# Interface mutations in a minibinder for the Ras-associating domain of diacylglycerol kinase theta

A surface that mixes exposed aromatic and aliphatic side chains with long, basic ones asks a binder to bury nonpolar area without leaving charged groups stranded. The site studied here, on the Ras-associating domain of human diacylglycerol kinase theta, posed this problem across a set of strands and their neighboring loops.

Target sequence: AQEVLKIYPGWLKVGVAYVSVRVTPKSTARSVVLEVLPLLGRQAESPESFQLVEVAMGCRHVQRTMLMDEQPLLDRLQDIRQMSVRQVSQTRFYVAESRD

Starting minibinder, 77 residues: MSKKQRIFEAILKSIEKLRKEAKGDLAVAKRKAAALRKAVGLFQKYVGDDDEFEEKGILLSIKLSNIEEKLEEREAQ

This is the structural model for those sequences.
Amino acid sequence: AQEVLKIYPGWLKVGVAYVSVRVTPKSTARSVVLEVLPLLGRQAESPESFQLVEVAMGCRHVQRTMLMDEQPLLDRLQDIRQMSVRQVSQTRFYVAESRD
Amino acid sequence: MSKKQRIFEAILKSIEKLRKEAKGDLAVAKRKAAALRKAVGLFQKYVGDDDEFEEKGILLSIKLSNIEEKLEEREAQ
């Protein structure tokens, strides 16, 4: 099984809404970062400087979850679909610089 | 009111205006969405790691993404 996931680069590439990556059962947060960085022209940068961030708007503010490098993404997508309630309406995935 | 807050509110107002106009001319809406995506990215860069405004930048991005998805749906029809 596989899905297409939109990855939002934020300010890492201004003017680009998202890039699309294919996720498979083997895809992890780290593997997606590795696939995305070349698409943003950042292939020369250290991949450890970046992380995948799950963002949901379901409260008075956004809720951010820094995904562990090893997180299987199809499993996480399944979990999100099972947690879906009316107040948690939108989830997006961002690539962002890691905190040191 | 701070400069960051004024910029945030201006972009938010523009996004809400586009949300109302998104059923209109598709080419015009797409151009406006592209301009706003750039503005949101620049705002996110400008605020950097300012905790209060970092979250606001992400909020703008999500709100714009909802419009972008609707425009993609229209384009696919």

All structures and binding effects were computed rather than measured, and they may be mistaken. Each mutant was made from, and compared with, the best design at that point, called the incumbent. Mutations always refer to the binder, and target residues are identified as such.

## The target's exposed tryptophan and neighboring strands

The first mutant was K45V+S61F. In helix 2 of the binder, K45 had rested against target W11, while S61 in helix 3 had hydrogen-bonded to target Y94. With both mutations, the binder was predicted to bind far less readily. V45 still met W11, and F61 lay against target Y8, V55, R92 and Y94, but the hydrogen bond was gone and binder R37 left target G15, V16 and A17. The bulky ring may have shifted the binder, although neither mutation was tested alone.

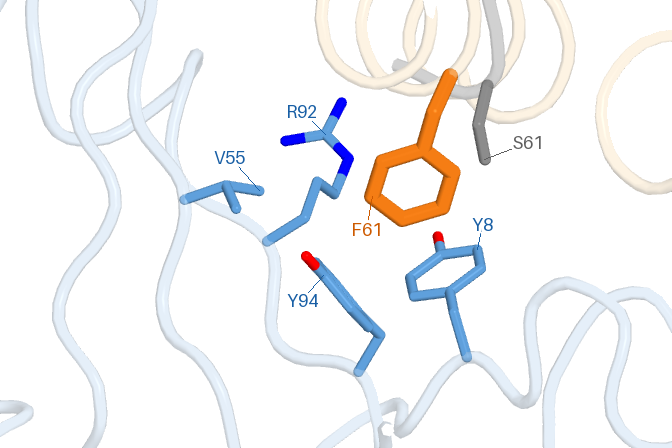
S61F beside target Y8, V55, R92 and Y94, with the old side chain gray, the new one orange and target residues blue. Throughout, dashed lines are the polar contacts of just the one model drawn; the text follows the consensus of the predictions, so the two can differ.

K38T+E54Y replaced a helix 2 lysine that grazed target V14 and G15 and a helix 3 glutamate that formed a salt bridge with target R64. The pair was judged likely to be detrimental to binding. T38 remained peripheral, and Y54 lay against R64 with no charge to offer it. Loss of that ion pair was a plausible cause, though the threonine could have contributed.

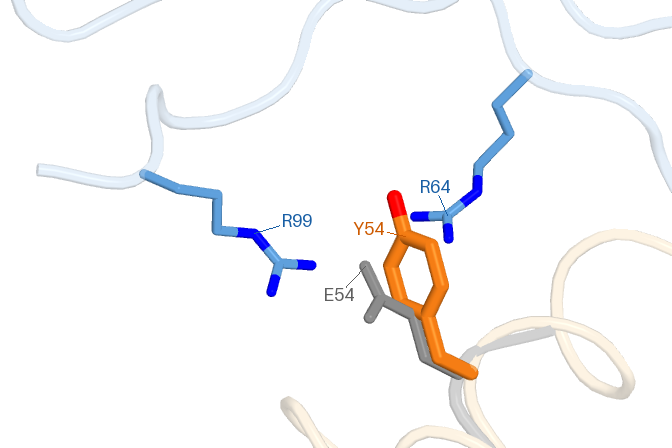
E54Y with target R64 and R99.

G48R altered a binder loop glycine that had no lasting contact with the target. The computed call was far better, and this mutant became the incumbent. R48 packed against target W11, probably because arginine's long chain and flat, cationic tip can cover an indole ring that glycine could not reach.

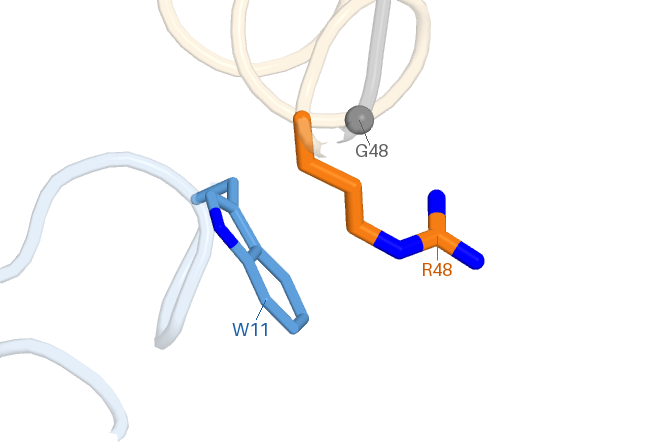
G48R with target W11.

Next came E54Y+E68K. In the incumbent, binder E54 paired with target R64 and R99, whereas E68 only brushed target Y8 and A17. In our computational screen, the combination was predicted to weaken binding greatly. Y54 touched the arginines without salt bridges, and K68 reached target A17 and Y18. Removing acids and adding a base likely suited this basic surface poorly, even though binder E55 picked up a salt bridge to target R64.

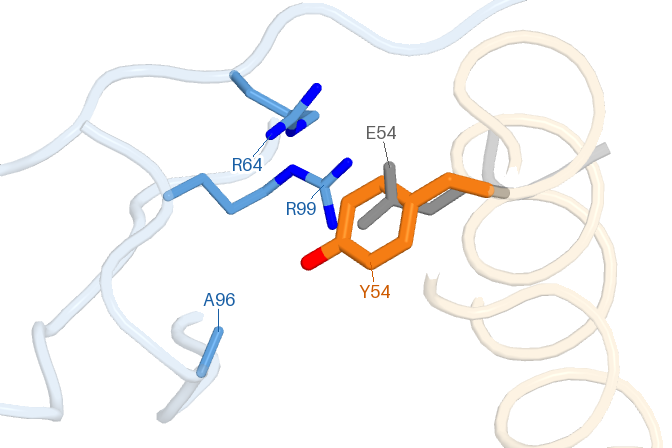
E54Y with target R64, A96 and R99.

## The target's loops at the rim

In L42T+D51W, the original helix 2 leucine sat against target V14, and the helix 3 aspartate scarcely reached target R99. The mutant was expected to bind about as before and was not retained. T42 only skimmed V14, and W51 found no steady partner, suggesting that neither original contact contributed much.

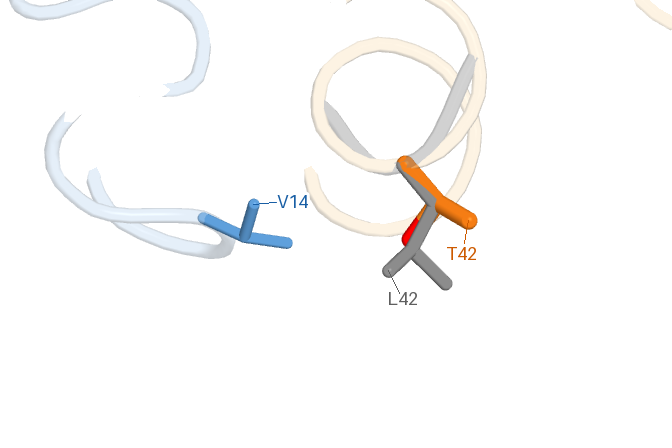
L42T with target V14.

K38I removed a lysine that leaned on target G15 in the incumbent. It was judged likely to be neutral for binding and was set aside. I38 made only glancing contact with target V14 and G15, so the lysine appeared dispensable at this edge.

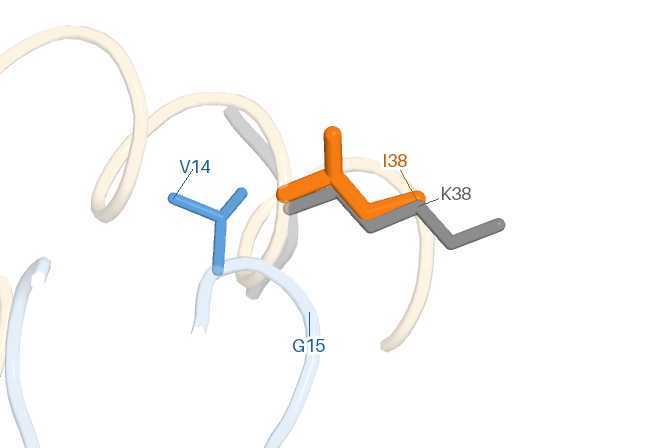
K38I with target V14 and G15.

## Helix 3 along the target's strands

E55S shortened a glutamate that packed against target V62 and hydrogen-bonded to its backbone. The predicted call was no appreciable difference, and the incumbent stayed. S55 hydrogen-bonded to target R64 instead, and the new polar contact may have offset the old.

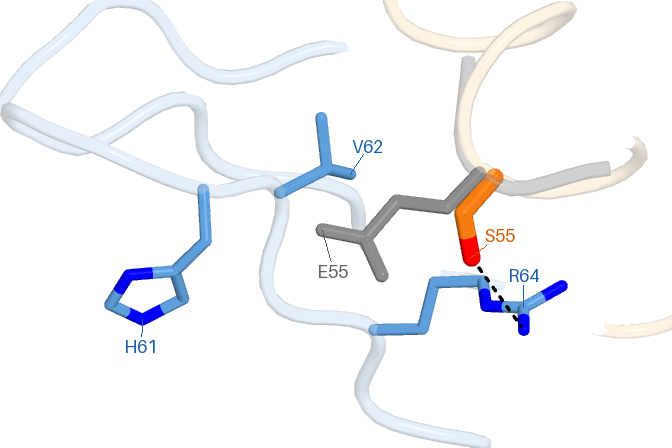
E55S with target H61, V62 and R64.

K38N+S65I changed the lysine next to target G15 and a serine that touched target Y8 and hydrogen-bonded to target R92. Our screen predicted weaker binding. N38 hardly met the target, while I65 kept the serine's neighbors without its hydrogen bond. Binder S61 and I62 also lost packing against target Y94 and M57, respectively. Since position 38 had tolerated isoleucine, suspicion fell on the larger, nonpolar residue at 65, but its effect was not isolated.

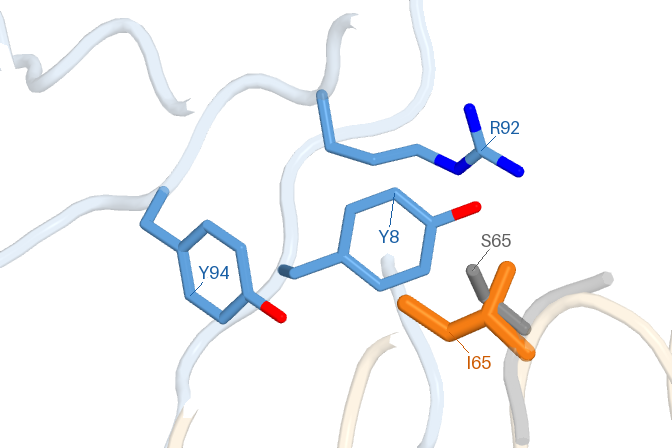
S65I with target Y8, R92 and Y94.

I58V+E69Y replaced an isoleucine lying against target V62 and R64 and a glutamate that formed salt bridges with target K6 and R92. Relative to the incumbent, the pair was expected to impair binding. V58 touched target V55 instead, and Y69 merely rested on K6. Lost charge pairing, reduced nonpolar coverage or both could have been responsible.

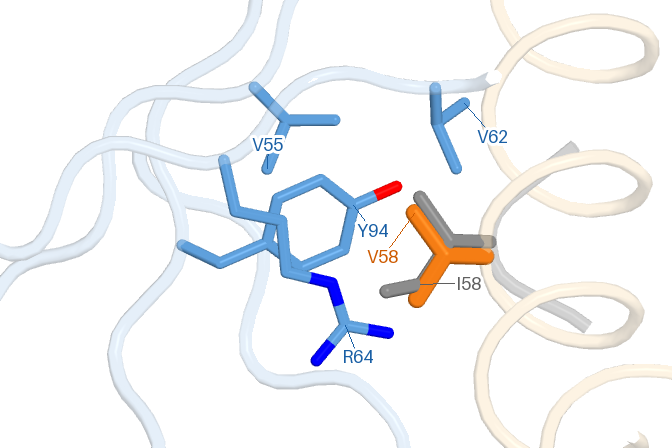
I58V with target V55, V62, R64 and Y94.

Q44M+E55L exchanged a helix 2 glutamine on target W11 and the glutamate bonded to the backbone of target V62. The computed call was essentially no difference, so neither was kept. M44 covered target G10 and W11, and L55 lay against target R64. The added nonpolar contact may have done no more than balance what was lost at V62.

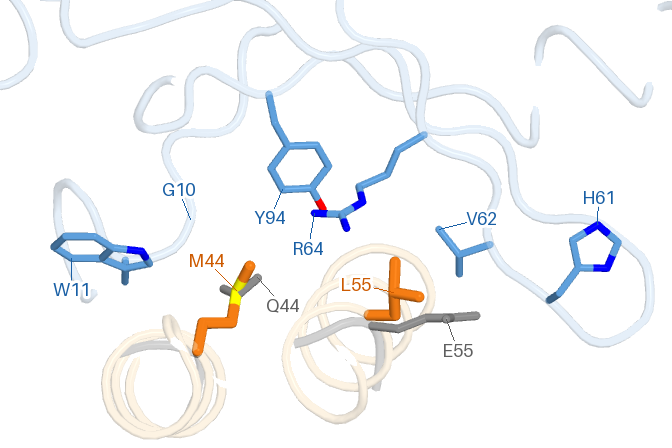
Q44M+E55L with target G10, W11, V62 and R64.

E55D+N66I altered the same glutamate at target V62, along with an asparagine hydrogen-bonded to target R92. In the screen, the pair was predicted to strengthen binding slightly, and it joined G48R in the incumbent. D55 stayed against V62 and formed a salt bridge with target R64, while I66 only grazed target M57, S89, Q90 and R92. Binder I58 and I62 gained packing on target Y94 and R92, respectively. The new ion pair or the added packing may have helped, but credit could not be divided between the mutations.

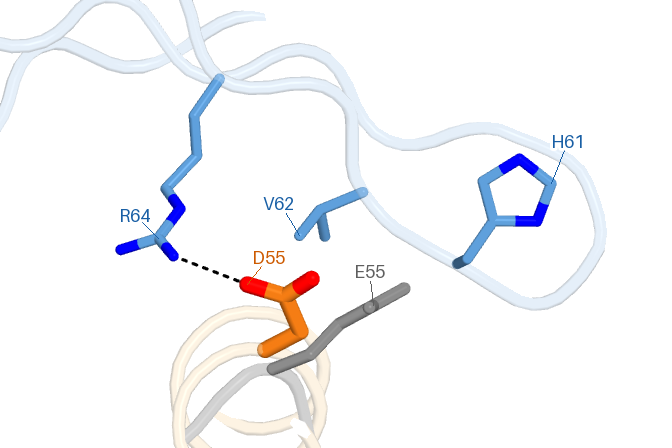
E55D with target H61, V62 and R64.

## The binder's loop and the center of helix 3

D49G+D51E changed a loop aspartate with no stable target contact and the aspartate at the fringe of target R99. The resulting binder was predicted to bind much as before and was not carried forward. G49 barely reached R99, and E51 had no regular partner. Binder R48 gained a salt bridge to target E97, which was perhaps too exposed to solvent to add much.

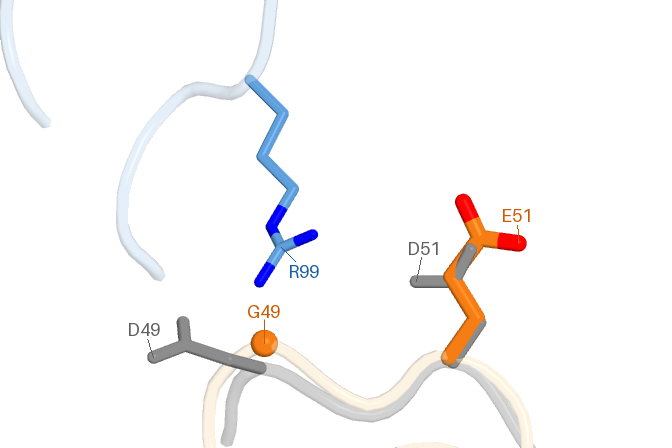
D49G+D51E with target R99.

D49G+I58Y combined that loop mutation with replacement of the isoleucine now seated among target V55, V62, R64 and Y94. The pair was judged likely to be slightly beneficial for binding, and both mutations entered the incumbent. Y58 kept the same neighbors, and G49 made no steady contact. Binder R48 paired with target E97, while binder R37 and L59 reached target G15 and R60, respectively. The aromatic ring may have filled its site more fully, since D49G had been part of a neutral pair, but I58Y was never tested alone.

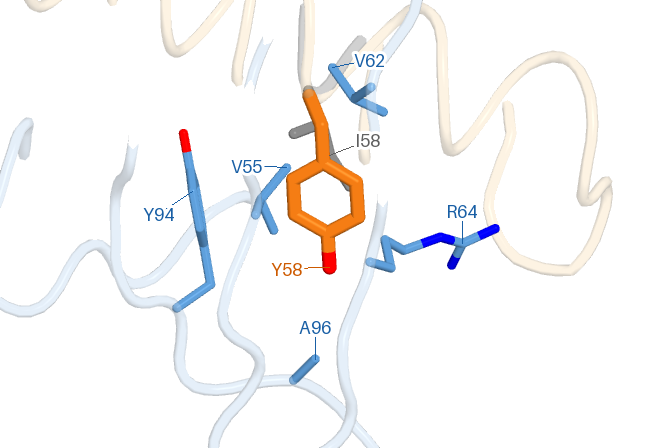
I58Y with target V55, V62, R64, Y94 and A96.

I62N substituted an amide for an isoleucine that contacted target V55, M57 and R92. The modelled call was no real difference, and isoleucine was retained. N62 still packed against M57 and R92, and it hydrogen-bonded to target Y94 and the backbone of target V55 and Q90. These bonds probably repaid the cost of placing a polar group in the interface.

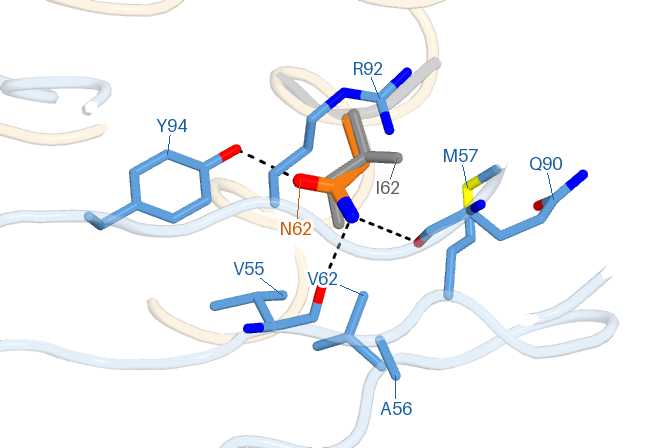
I62N with target V55, M57, Q90, R92 and Y94.

## Helix 2 and the surroundings of target W11

Q44M+R48K replaced the glutamine against target G10 and W11 and the arginine that covered W11 and paired with target E97. Our screen predicted about the same binding, and the incumbent stood. M44 and K48 reproduced those contacts, suggesting that either long, cationic side chain could serve at position 48.

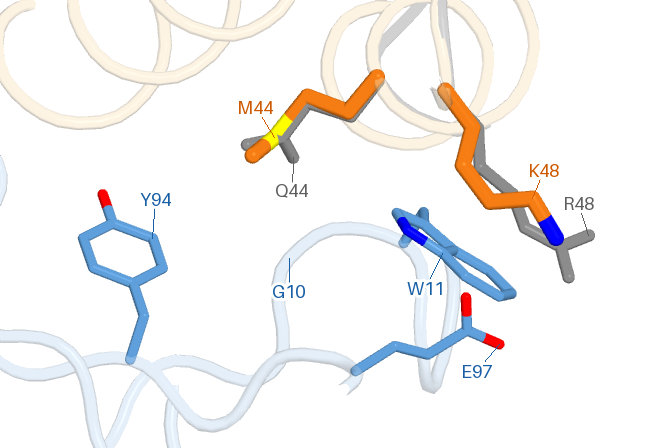
Q44M+R48K with target G10, W11, Y94 and E97.

In G41Y+E68M, the original glycine lay just within reach of target W11 and V14, and the glutamate skirted target Y8 and A17. This mutant was predicted to bind less readily. Y41 contacted target W11, K13 and V14, but binder R37 lost target G15 and V16, and binder L42 lost target V14. M68 had no persistent contact. The tyrosine may have pushed helix 2 away from the target's loop, although removal of the acid at 68 could also have mattered.

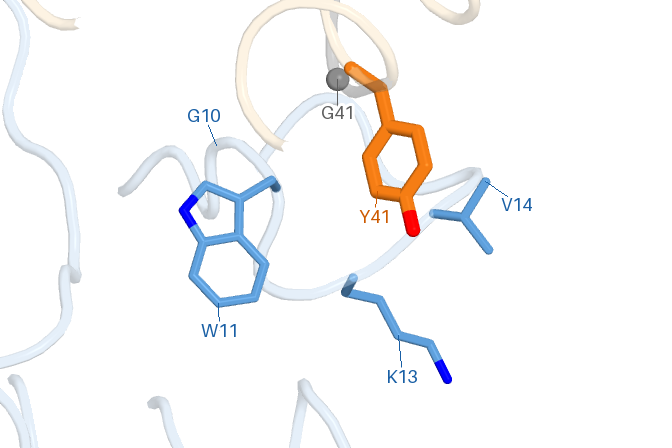
G41Y with target G10, W11, K13 and V14.

R48F+E68L changed the arginine engaging target W11 and E97, together with the same outlying glutamate. Relative to the incumbent, it was judged likely to harm binding. F48 touched W11 and E97 but could form no salt bridge, and L68 had no steady partner. Position 48 may prefer a cation, yet this and the earlier mutants lacking E68 all ranked lower, so a longer-range electrostatic role for that acid remained possible.

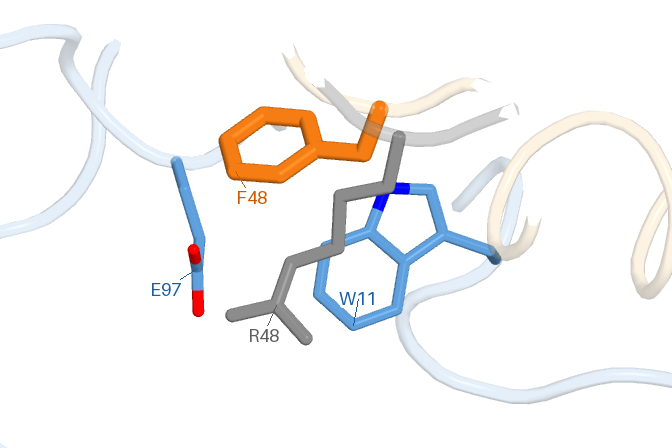
R48F with target W11 and E97.

K45F replaced the helix 2 lysine lying against target W11. The computed call was no meaningful difference, and lysine was kept. F45 also packed against W11, while binder R48 lost its salt bridge to target E97. Position 45 therefore seemed not to need a charge, and the E97 pairing again appeared to count for little.

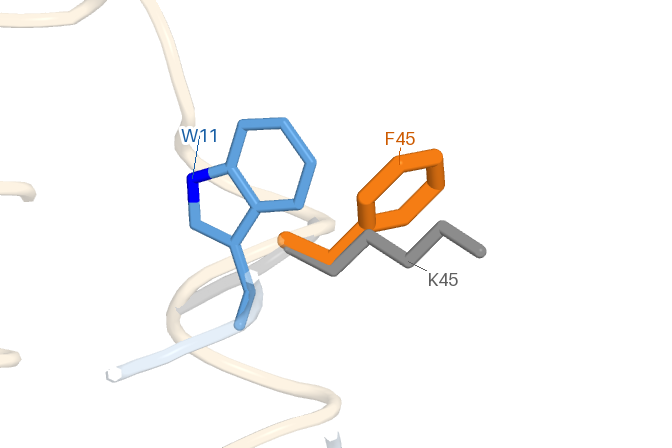
K45F with target W11.

## The interface as a whole

The best design overall carried G48R+D49G+E55D+I58Y+N66I. It was predicted to bind far better than the starting design, and its interface was modelled with confidence.

Final sequence: MSKKQRIFEAILKSIEKLRKEAKGDLAVAKRKAAALRKAVGLFQKYVRGDDEFEDKGYLLSIKLSIIEEKLEEREAQ

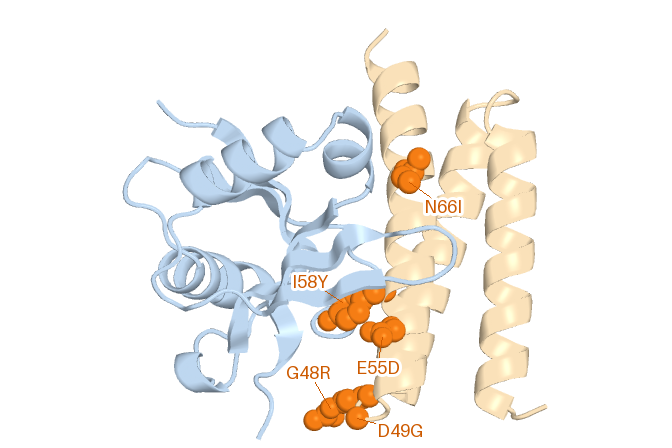
The final complex, with the target pale blue, the binder pale orange and side chains that differ from the start as orange spheres.

The predictions favored a binder that covered target W11 and laid an acidic helix along the target's strands. The clearest preference was for a long, cationic side chain at binder position 48, where arginine alone gave the only large gain and lysine appeared able to substitute. Binder Q44 and K45 shared the tryptophan and tolerated methionine and phenylalanine, respectively, while binder R37 rested on the adjacent target loop.

Along helix 3, the favored designs kept E54 opposite target R64 and R99, D55 opposite target R64, and E69 opposite target K6 and R92. Binder E72 also paired with target K6 but was never varied. Between these acids, the predictions leaned toward a large side chain such as tyrosine at 58 and small hydrogen-bonding residues at 61 and 65, facing target Y94 and R92. Binder positions 55 and 62 accepted both polar and nonpolar residues.

The predictions argued against replacing the binder's acids at 54, 68 or 69, adding bulk at 41, 61 or 65, and shrinking 58, although each of these cautions rested on paired mutations. New nonpolar contact was generally not favored when it came at the expense of the charge pairing and close fit around it.